# Reading a nanobody interface on a phage tail assembly protein

The target, a phage tail assembly protein from Corynebacterium (possibly one domain of it): MATFTLDSLREVVDKKYAPTVIEDGDTRYELPNILRLEKKKRDKIFDLIASIEGAIEDGDGEDFDAQLSIFSEIIETAEKNGNGKALVNNLDDPAMLLEVATSWMEASELGEAEL

The starting binder, a 125-residue nanobody: EVQLQASGGGFVQPGGSLRLSCAASGYTSLFIYMGWFRQAPGKEREFVSAIRTSGEVRTYYADSVKGRFTISRDNSKNTVYLQMNSLRAEDTATYYCAPWLPLSRNSAGGFTGYWGQGTQVTVSS

The two are predicted to dock like this:
């Protein structure tokens, strides 16, 4: 039998659904776990993921810049402090952009196992 | 042109083992994850396992295969493997490999255009 206070429940949730954080000097960018985003933002992000999947299936997999643009929009949508566009502009190296987007999507994917 | 080829299937008794291979050719820079999927006759396709193709190794498993199947990669050969142990009759299916993306809402995998012919696994009691 488990008993929570509201505060202990918040603490459990905050640890389980921790944000992805990027710090650049005094600027802090925060990408909350997808379950902590507003429904409008969650729905948009799932539509963007479906767009990546559709583009690759249609043989557009060689349009690298279009795919990067969709990942950029995912990051912009998820960033909590209104600084998403600034973050994307600072991730002008495609490898950095992909690493941030992938790390956030991995952290937001709840079914994880390692061997 | 991207091509994925699944191989290594066969006929095996319950409790047996098989190792599947998925060889990729062509451009794959945005294939951050590769996954295994399966489809039994009269059933919908289902996710089996996925692995990150570069950087830190990260793996995902369907609950039905955890502890029995192990996914791995050999990036020098651009190949992903699925070691299947303790096989059961319900593991009988055609197995496919395809790219996978975290948070995909396509429960059968998001990149169906890459599914090729697959490889048959038959576990007979």
């Amino acid at each position: 039998m488990a008993t929570f206070t509201l505060d202990s429940l918040r603490e459990v949730v905050d640890k389980k659904y921790a944000p992805t954080v990027i710090e650049d000097g005094d600027t802090r960018y925060e990408l909350p776990n997808i379950l902590r985003l507003e429904k409008k933002k969650r729905d948009k992000i799932f539509d963007l993921i479906a767009s990546i999947e559709g583009a690759i299936e249609d043989g557009d997999g060689e349009d690298f810049d279009a795919q990067l643009s969709i990942f950029s929009e995912i990051i912009e949508t998820a960033e909590k402090n209104g600084n998403g566009k600034a973050l994307v502009n600072n991730l002008d190296d495609p490898a950095m952009l992909l690493e941030v987007a992938t790390s956030w999507m991995e952290a937001s994917e709840l079914g994880e196992a390692e061997l | 042109e991207v091509q994925l080829q699944a191989s290594g299937g066969g006929f095996v008794q319950p409790g047996g083992s098989l190792r599947l291979s998925c060889a990729a050719s062509g451009y794959t820079s945005l294939f951050i994850y590769m996954g295994w999927f399966r489809q039994a006759p009269g059933k919908e396709r289902e996710f089996v396992s996925a692995i990150r193709t570069s950087g830190e190794v990260r793996t995902y498993y369907a609950d039905s295969v955890k502890g029995r199947f192990t996914i791995s990669r050999d990036n020098s050969k651009n190949t992903v493997y699925l070691q299947m142990n303790s096989l059961r009759a319900e593991d009988t299916a055609t197995y496919y490999c395809a790219p996978w993306l975290p948070l995909s809402r396509n429960s059968a995998g998001g990149f169906t255009g890459y599914w090729g012919q697959g490889t048959q696994v038959t576990v007979s009691s």

The site is mostly helical. It combines hydrophobic target residues, including I49, I52, I56, F64, F71 and M105, with acidic ones such as E53, E57, E99, E106 and E109. The starting nanobody meets it mainly through its three binding loops, CDR1, CDR2 and CDR3.

Every structure and outcome here comes from computation, not experiment. Each trial mutates the best design so far, the incumbent, and is compared with it. Mutations are always in the binder, and numbering runs sequentially along each chain rather than following an antibody scheme.

## 1. What happens with P102T, L103I and Y114K in CDR3?

Prediction: The variant binds more weakly, and the starting design remains the incumbent.

There, binder P102 rests on target M105 and E106, and Y114 on target I56. Binder L103 nestles among target I34, I49, W104, M105, S108 and E109. The variant has no reliable pose, so its contacts are unknown. Threonine and isoleucine both branch next to the backbone, which may disturb this closely fitted stretch.

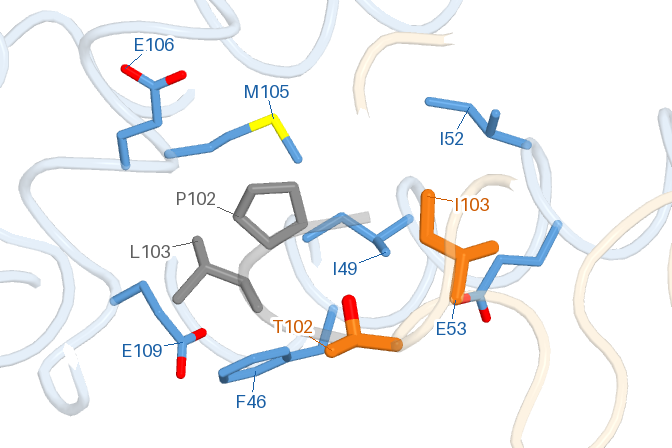
L103I and P102T overlaid on the earlier pose near target I49, M105 and E106, with old side chains gray, new ones orange and target residues blue. Only one of the repeated predictions is pictured each time, with dashes for its possible hydrogen bonds; the text goes by what most predictions agree on, which may be fewer bonds.

## 2. How do I32E in CDR1 and Y114F in CDR3 fare?

Prediction: They come out far behind and are dropped.

Binder I32 normally touches target T102, and Y114 touches target I56. No dependable complex emerges for the variant. Phenylalanine keeps tyrosine's ring, whereas glutamate brings negative charge toward an already acidic surface. That makes I32E the likelier culprit, though the pair is only tested together.

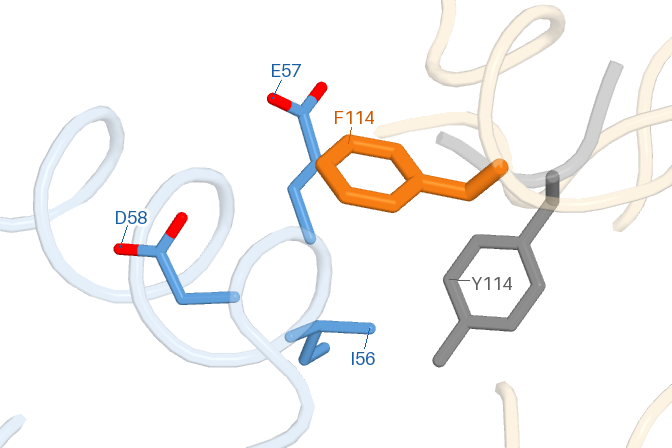
Y114F superimposed on the earlier pose, beside target I56, E57 and D58.

## 3. What about R58T in CDR2 with L101S in CDR3?

Prediction: Binding is much weaker, so the incumbent stays.

Binder R58 forms a salt bridge with target E106, and L101 lies against target I52. Threonine cannot make that charge pair, and serine offers little hydrophobic surface. With the variant's placement uncertain, the two possible costs cannot be separated.

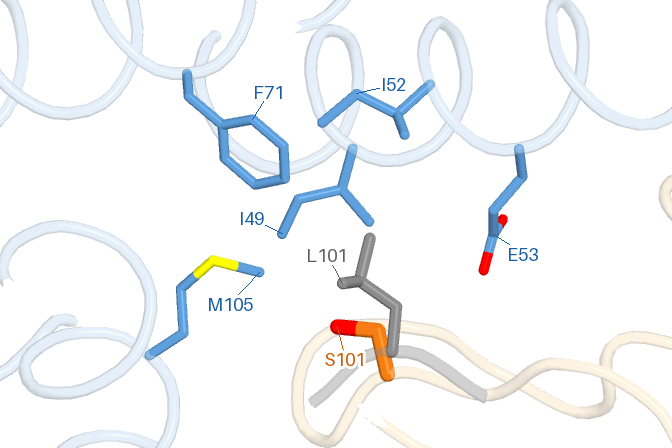
L101S laid onto the earlier pose, with target I49, I52 and E53.

## 4. What do L103F and G113F do to CDR3?

Prediction: The double mutant falls behind the incumbent and is set aside.

Binder L103 fits among several target side chains and hydrogen-bonds through its backbone to target E109, while G113 only grazes target E57. The variant's pose is too uncertain to read. Both mutations at 103 have accompanied losses, hinting that leucine's shape matters as well as its hydrophobicity.

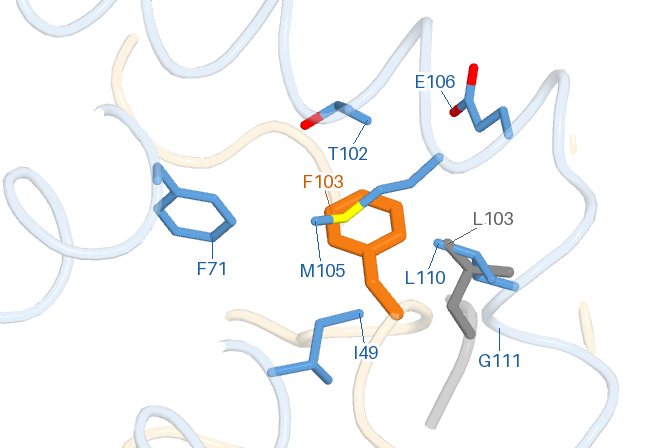
L103F shown with target I49, F71, M105 and E106.

## 5. How does CDR3 respond to S104V and G113H?

Prediction: This variant binds more weakly and is not kept.

Binder S104 hydrogen-bonds to target E53, which valine's side chain cannot do. Histidine adds bulk where G113 only skims target E57. Losing the polar contact is a plausible cost, but there is no trustworthy pose to confirm it.

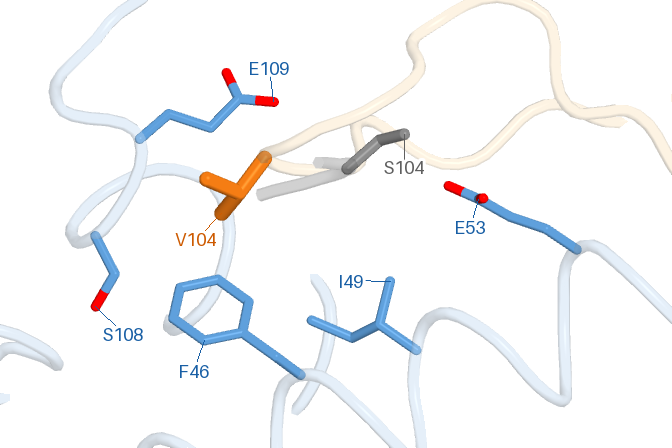
S104V with target F46, I49, E53 and E109.

## 6. What follows from I32G, R58T and L101K, one in each loop?

Prediction: The trio lands far behind, leaving the incumbent in place.

Glycine removes the side chain that touches target T102, threonine gives up the salt bridge to target E106, and lysine puts a charge where leucine meets target I52. The model cannot place the variant with confidence. Both polar replacements of binder L101 appear in large losses, consistent with a hydrophobic role, though both come with R58T.

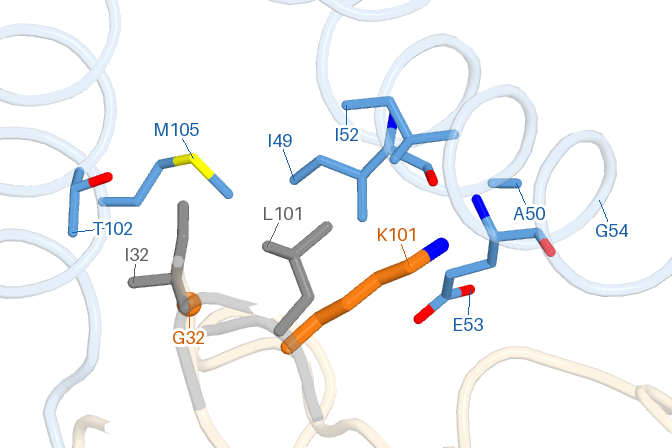
L101K and I32G overlaid on the earlier pose, near target I52, E53, T102 and M105.

## 7. Where do I32S in CDR1 and P102R in CDR3 lead?

Prediction: To much weaker binding, and neither mutation is retained.

Serine shrinks the side chain facing target T102. Arginine might seem suited to target E106, but it replaces a compact proline that lies on both that residue and target M105 and restrains the loop. No convincing pose results. Glutamate, glycine and serine at binder position 32 all feature in large losses, suggesting a need for hydrophobic bulk.

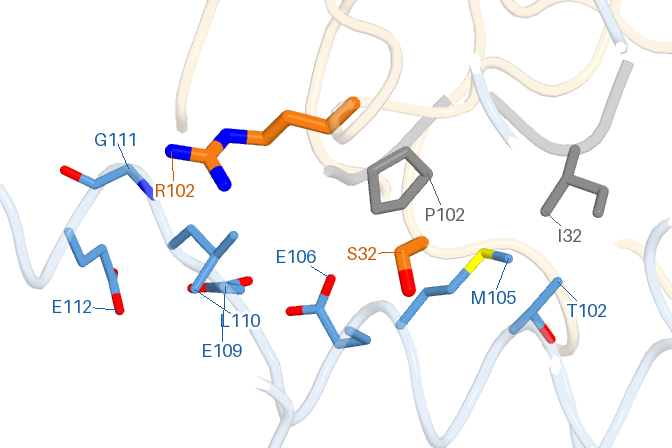
P102R and I32S with target T102, M105, E106 and E109.

## 8. What is the effect of P102I and G110R in CDR3?

Prediction: The incumbent stays ahead of this pair.

Isoleucine keeps binder position 102 nonpolar near target M105 but lacks proline's ring. Arginine replaces a glycine that just brushes target E53 and E57. The new contacts cannot be established. Since proline and glycine both shape a backbone, an altered loop may outweigh any charge attraction.

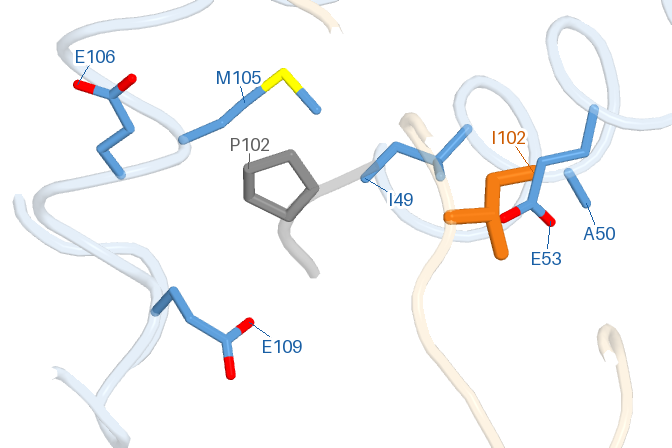
P102I superimposed on the earlier pose, near target M105, E106 and E109.

## 9. What comes of L30M and Y33A in CDR1, plus S104L in CDR3?

Prediction: The variant binds far more weakly and is discarded.

Binder L30 sits against target F64, Q67 and L98, and methionine is a more flexible substitute. The other two mutations remove the hydroxyl groups of Y33 and S104, which hydrogen-bond to target E106 and E53 respectively. The pose is unresolved, but giving up both bonds could be costly.

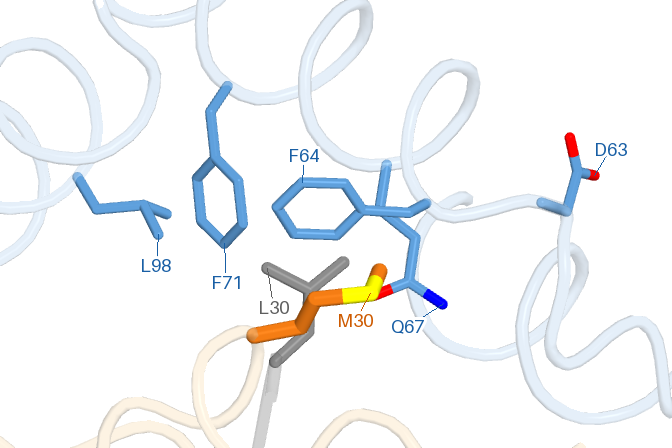
L30M beside target F64, Q67, F71 and L98.

## 10. How do I32L in CDR1 and A108R in CDR3 fare?

Prediction: The pair binds more tightly and becomes the incumbent.

Binder L32 keeps isoleucine's contact with target T102 and also reaches target L98. Moving the branch point outward may suit this hydrophobic patch. Binder position 108 has no consistent target contact before or after, although arginine could help through long-range attraction to the acidic surface. Neither mutation is tested alone.

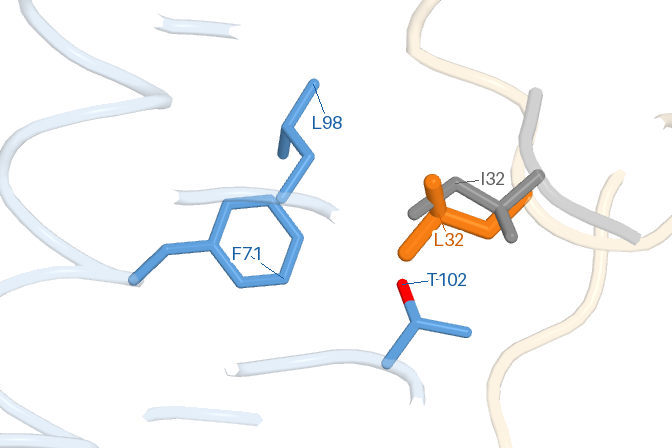
I32L with target F71, L98 and T102.

## 11. What happens with S29L and L30F in CDR1, and G113K in CDR3?

Prediction: This design comes out ahead, and all three mutations carry forward.

Binder L29 now touches target E62, where serine had no steady partner. Binder F30 keeps leucine's contacts with target F64, Q67 and L98 and adds F71, so its ring plausibly fills the hydrophobic patch better. Binder K113 only brushes target I56 and G59, much as glycine brushed E57. The pose also shifts, and binder R58 stops packing against target E106.

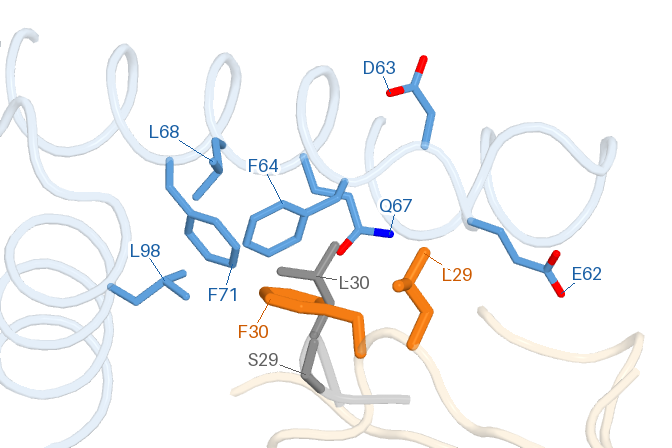
L30F and S29L near target E62, F64, Q67, F71 and L98.

## 12. What do Y33K in CDR1, V57P in CDR2 and W100L in CDR3 do?

Prediction: Binding tightens, making this triple mutant the incumbent.

Binder K33 still lies against target E106 and replaces tyrosine's hydrogen bond with a salt bridge, a natural match for a carboxylate. Position 57 has no steady target contact either way, and L100 gives up tryptophan's contact with target E109.

The pose shifts again. Binder T28 and the backbone of L29 gain hydrogen bonds to target Q67, and F30 reaches target A55. Meanwhile, binder R58 loses its salt bridge to target E106, and L103 and R105 leave target W104 and F46 respectively. The gain may reflect this whole rearrangement.

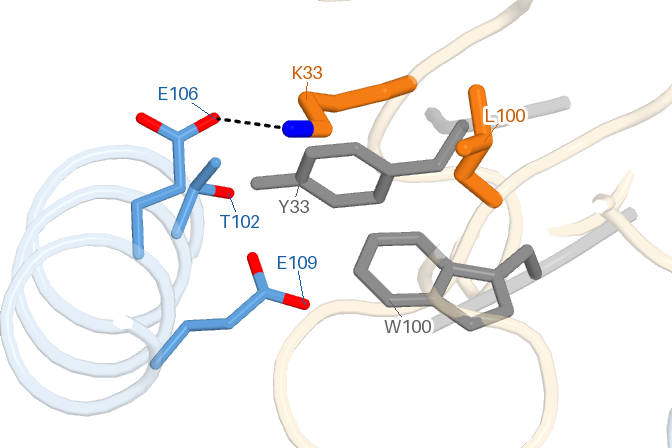
Y33K and W100L with target T102, E106 and E109.

## 13. What about F30M in CDR1 with F111Y in CDR3?

Prediction: The variant trails by a wide margin, so both phenylalanines stay.

In the incumbent, binder F30 is surrounded by target I52, A55, I56, Q67, I70 and F71. Methionine touches only I56, G61 and Q67, and the hydrogen bonds from binder T28 and L29 to Q67 disappear. Binder Y111 gains a hydrogen bond to target E53 but loses phenylalanine's packing on I56 and E57. New contacts elsewhere, including binder L101 with target I49 and F71, apparently cannot make up for the loosened hydrophobic fit.

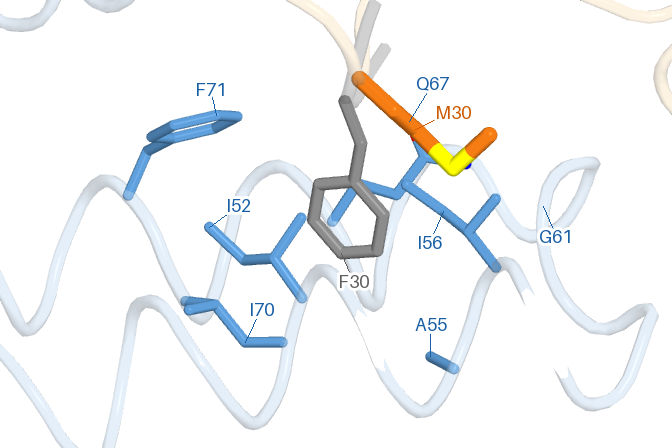
F30M among target I52, A55, I56, Q67 and F71.

## 14. How does CDR1 respond to L29G, F30I and L32I?

Prediction: It yields a weaker binder, and the incumbent holds.

Binder L29 lies on target F64, Q67, L68 and L98, whereas glycine merely grazes F64 and L98. Isoleucine at 30 keeps target I56, Q67 and F71 but loses I52, A55 and I70. At 32, it keeps target F71 and T102 but loses M105. Hydrogen bonds to target Q67 and E109 also vanish. All three positions cover less of the target, which probably explains the decline.

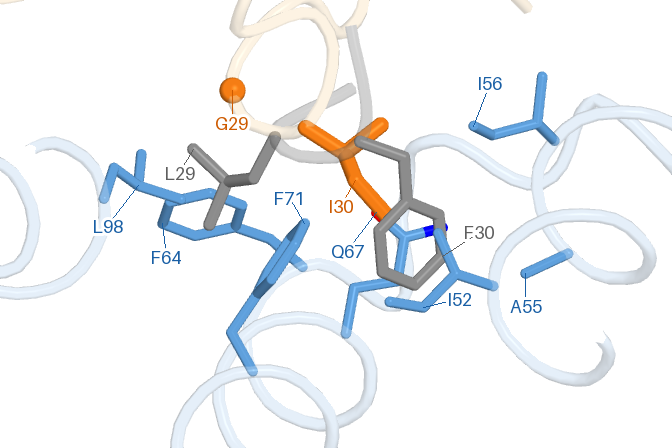
F30I and L29G near target I52, I56, F64, Q67 and F71.

## 15. What if L29F and F30L swap two CDR1 side chains?

Prediction: The swap comes out behind and is not adopted.

Binder F29 touches target F64 and L98 but loses Q67 and L68, while L30 retains only Q67. Binder T28 also loses its hydrogen bond to Q67, although Y60 gains contact with target E106 and N106 bonds to target E53. The loop's composition is unchanged, so placement evidently matters: the ring fits more fully at 30.

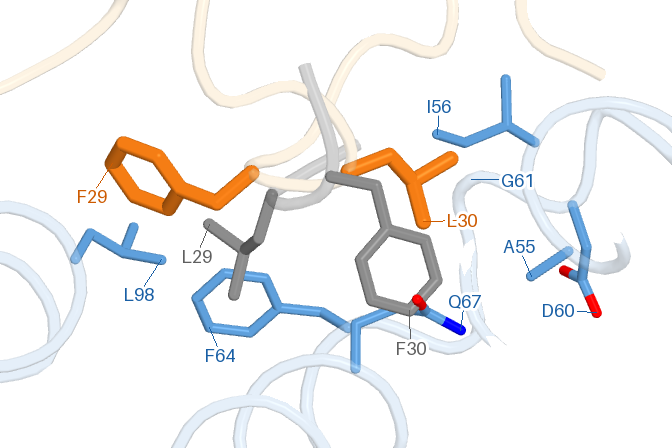
F30L and L29F with target A55, I56, F64, Q67 and L98.

## 16. Where do K33I in CDR1, with P102R and K113N in CDR3, lead?

Prediction: Binding weakens sharply, and the incumbent is unchanged.

Isoleucine cannot keep binder K33's salt bridge to target E106. Asparagine is shorter than K113, which by now lies along target E57 and hydrogen-bonds to its backbone. Arginine again replaces the proline on target M105 and E106. Without a credible pose the cause stays open, though every variant lacking binder P102 has fallen behind.

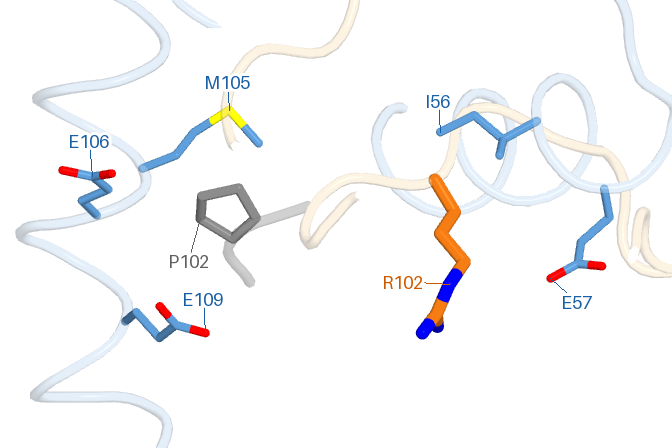
P102R laid onto the earlier pose, near target M105, E106 and E109.

## 17. What is the effect of R58T in CDR2 and T112S in CDR3?

Prediction: This pair binds more tightly and takes over as the incumbent.

Neither position holds a steady target contact before or after. Elsewhere, binder E1 settles against target G59, V2 makes a backbone hydrogen bond with that glycine, and L101 gains target E53. The local contacts do not explain the improvement. R58T featured in two large losses earlier, but with different companions, and while R58 still had its salt bridge.

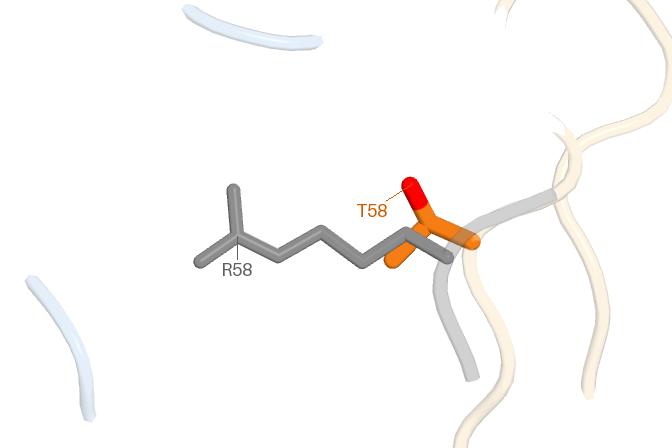
R58T, with no target residue close enough to be drawn.

## What this target wants

The best design overall is that of trial 17, which is predicted to bind far more tightly than the start and has a confidently modelled interface. It carries S29L, L30F, I32L, Y33K, V57P, R58T, W100L, A108R, T112S and G113K.

Its sequence: EVQLQASGGGFVQPGGSLRLSCAASGYTLFFLKMGWFRQAPGKEREFVSAIRTSGEPTTYYADSVKGRFTISRDNSKNTVYLQMNSLRAEDTATYYCAPLLPLSRNSRGGFSKYWGQGTQVTVSS

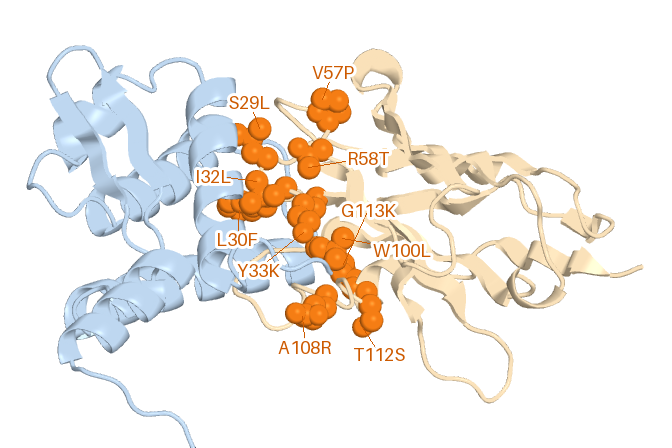
The final complex, with the target pale blue, the binder pale orange and side chains that differ from the start as orange spheres.

Because mutations came in groups, preferences at single positions are inferences. In CDR1, the predictions favor a fitted hydrophobic surface: leucine at 29 against target F64 and L68, phenylalanine at 30 among target I52, A55, I56, I70 and F71, and leucine at 32 against target F71 and M105. Binder T28 and the backbone of L29 add hydrogen bonds to target Q67.

In CDR3, they favor keeping L101, P102 and L103 against target I52, M105 and I49, with F111 and Y114 covering target I56. The acidic residues suit positive or hydrogen-bonding partners: binder K33 and R52 pair with target E106, R52 also with E99, and R105 with E53, while K113 lies along target E57.

The predictions argue against small or polar residues at binder positions 32 and 101, against replacing F30, P102 or L103, and against nonpolar substitutes at 33 and 104. Positive charge appears most useful where it reaches a carboxylate without displacing the hydrophobic fit.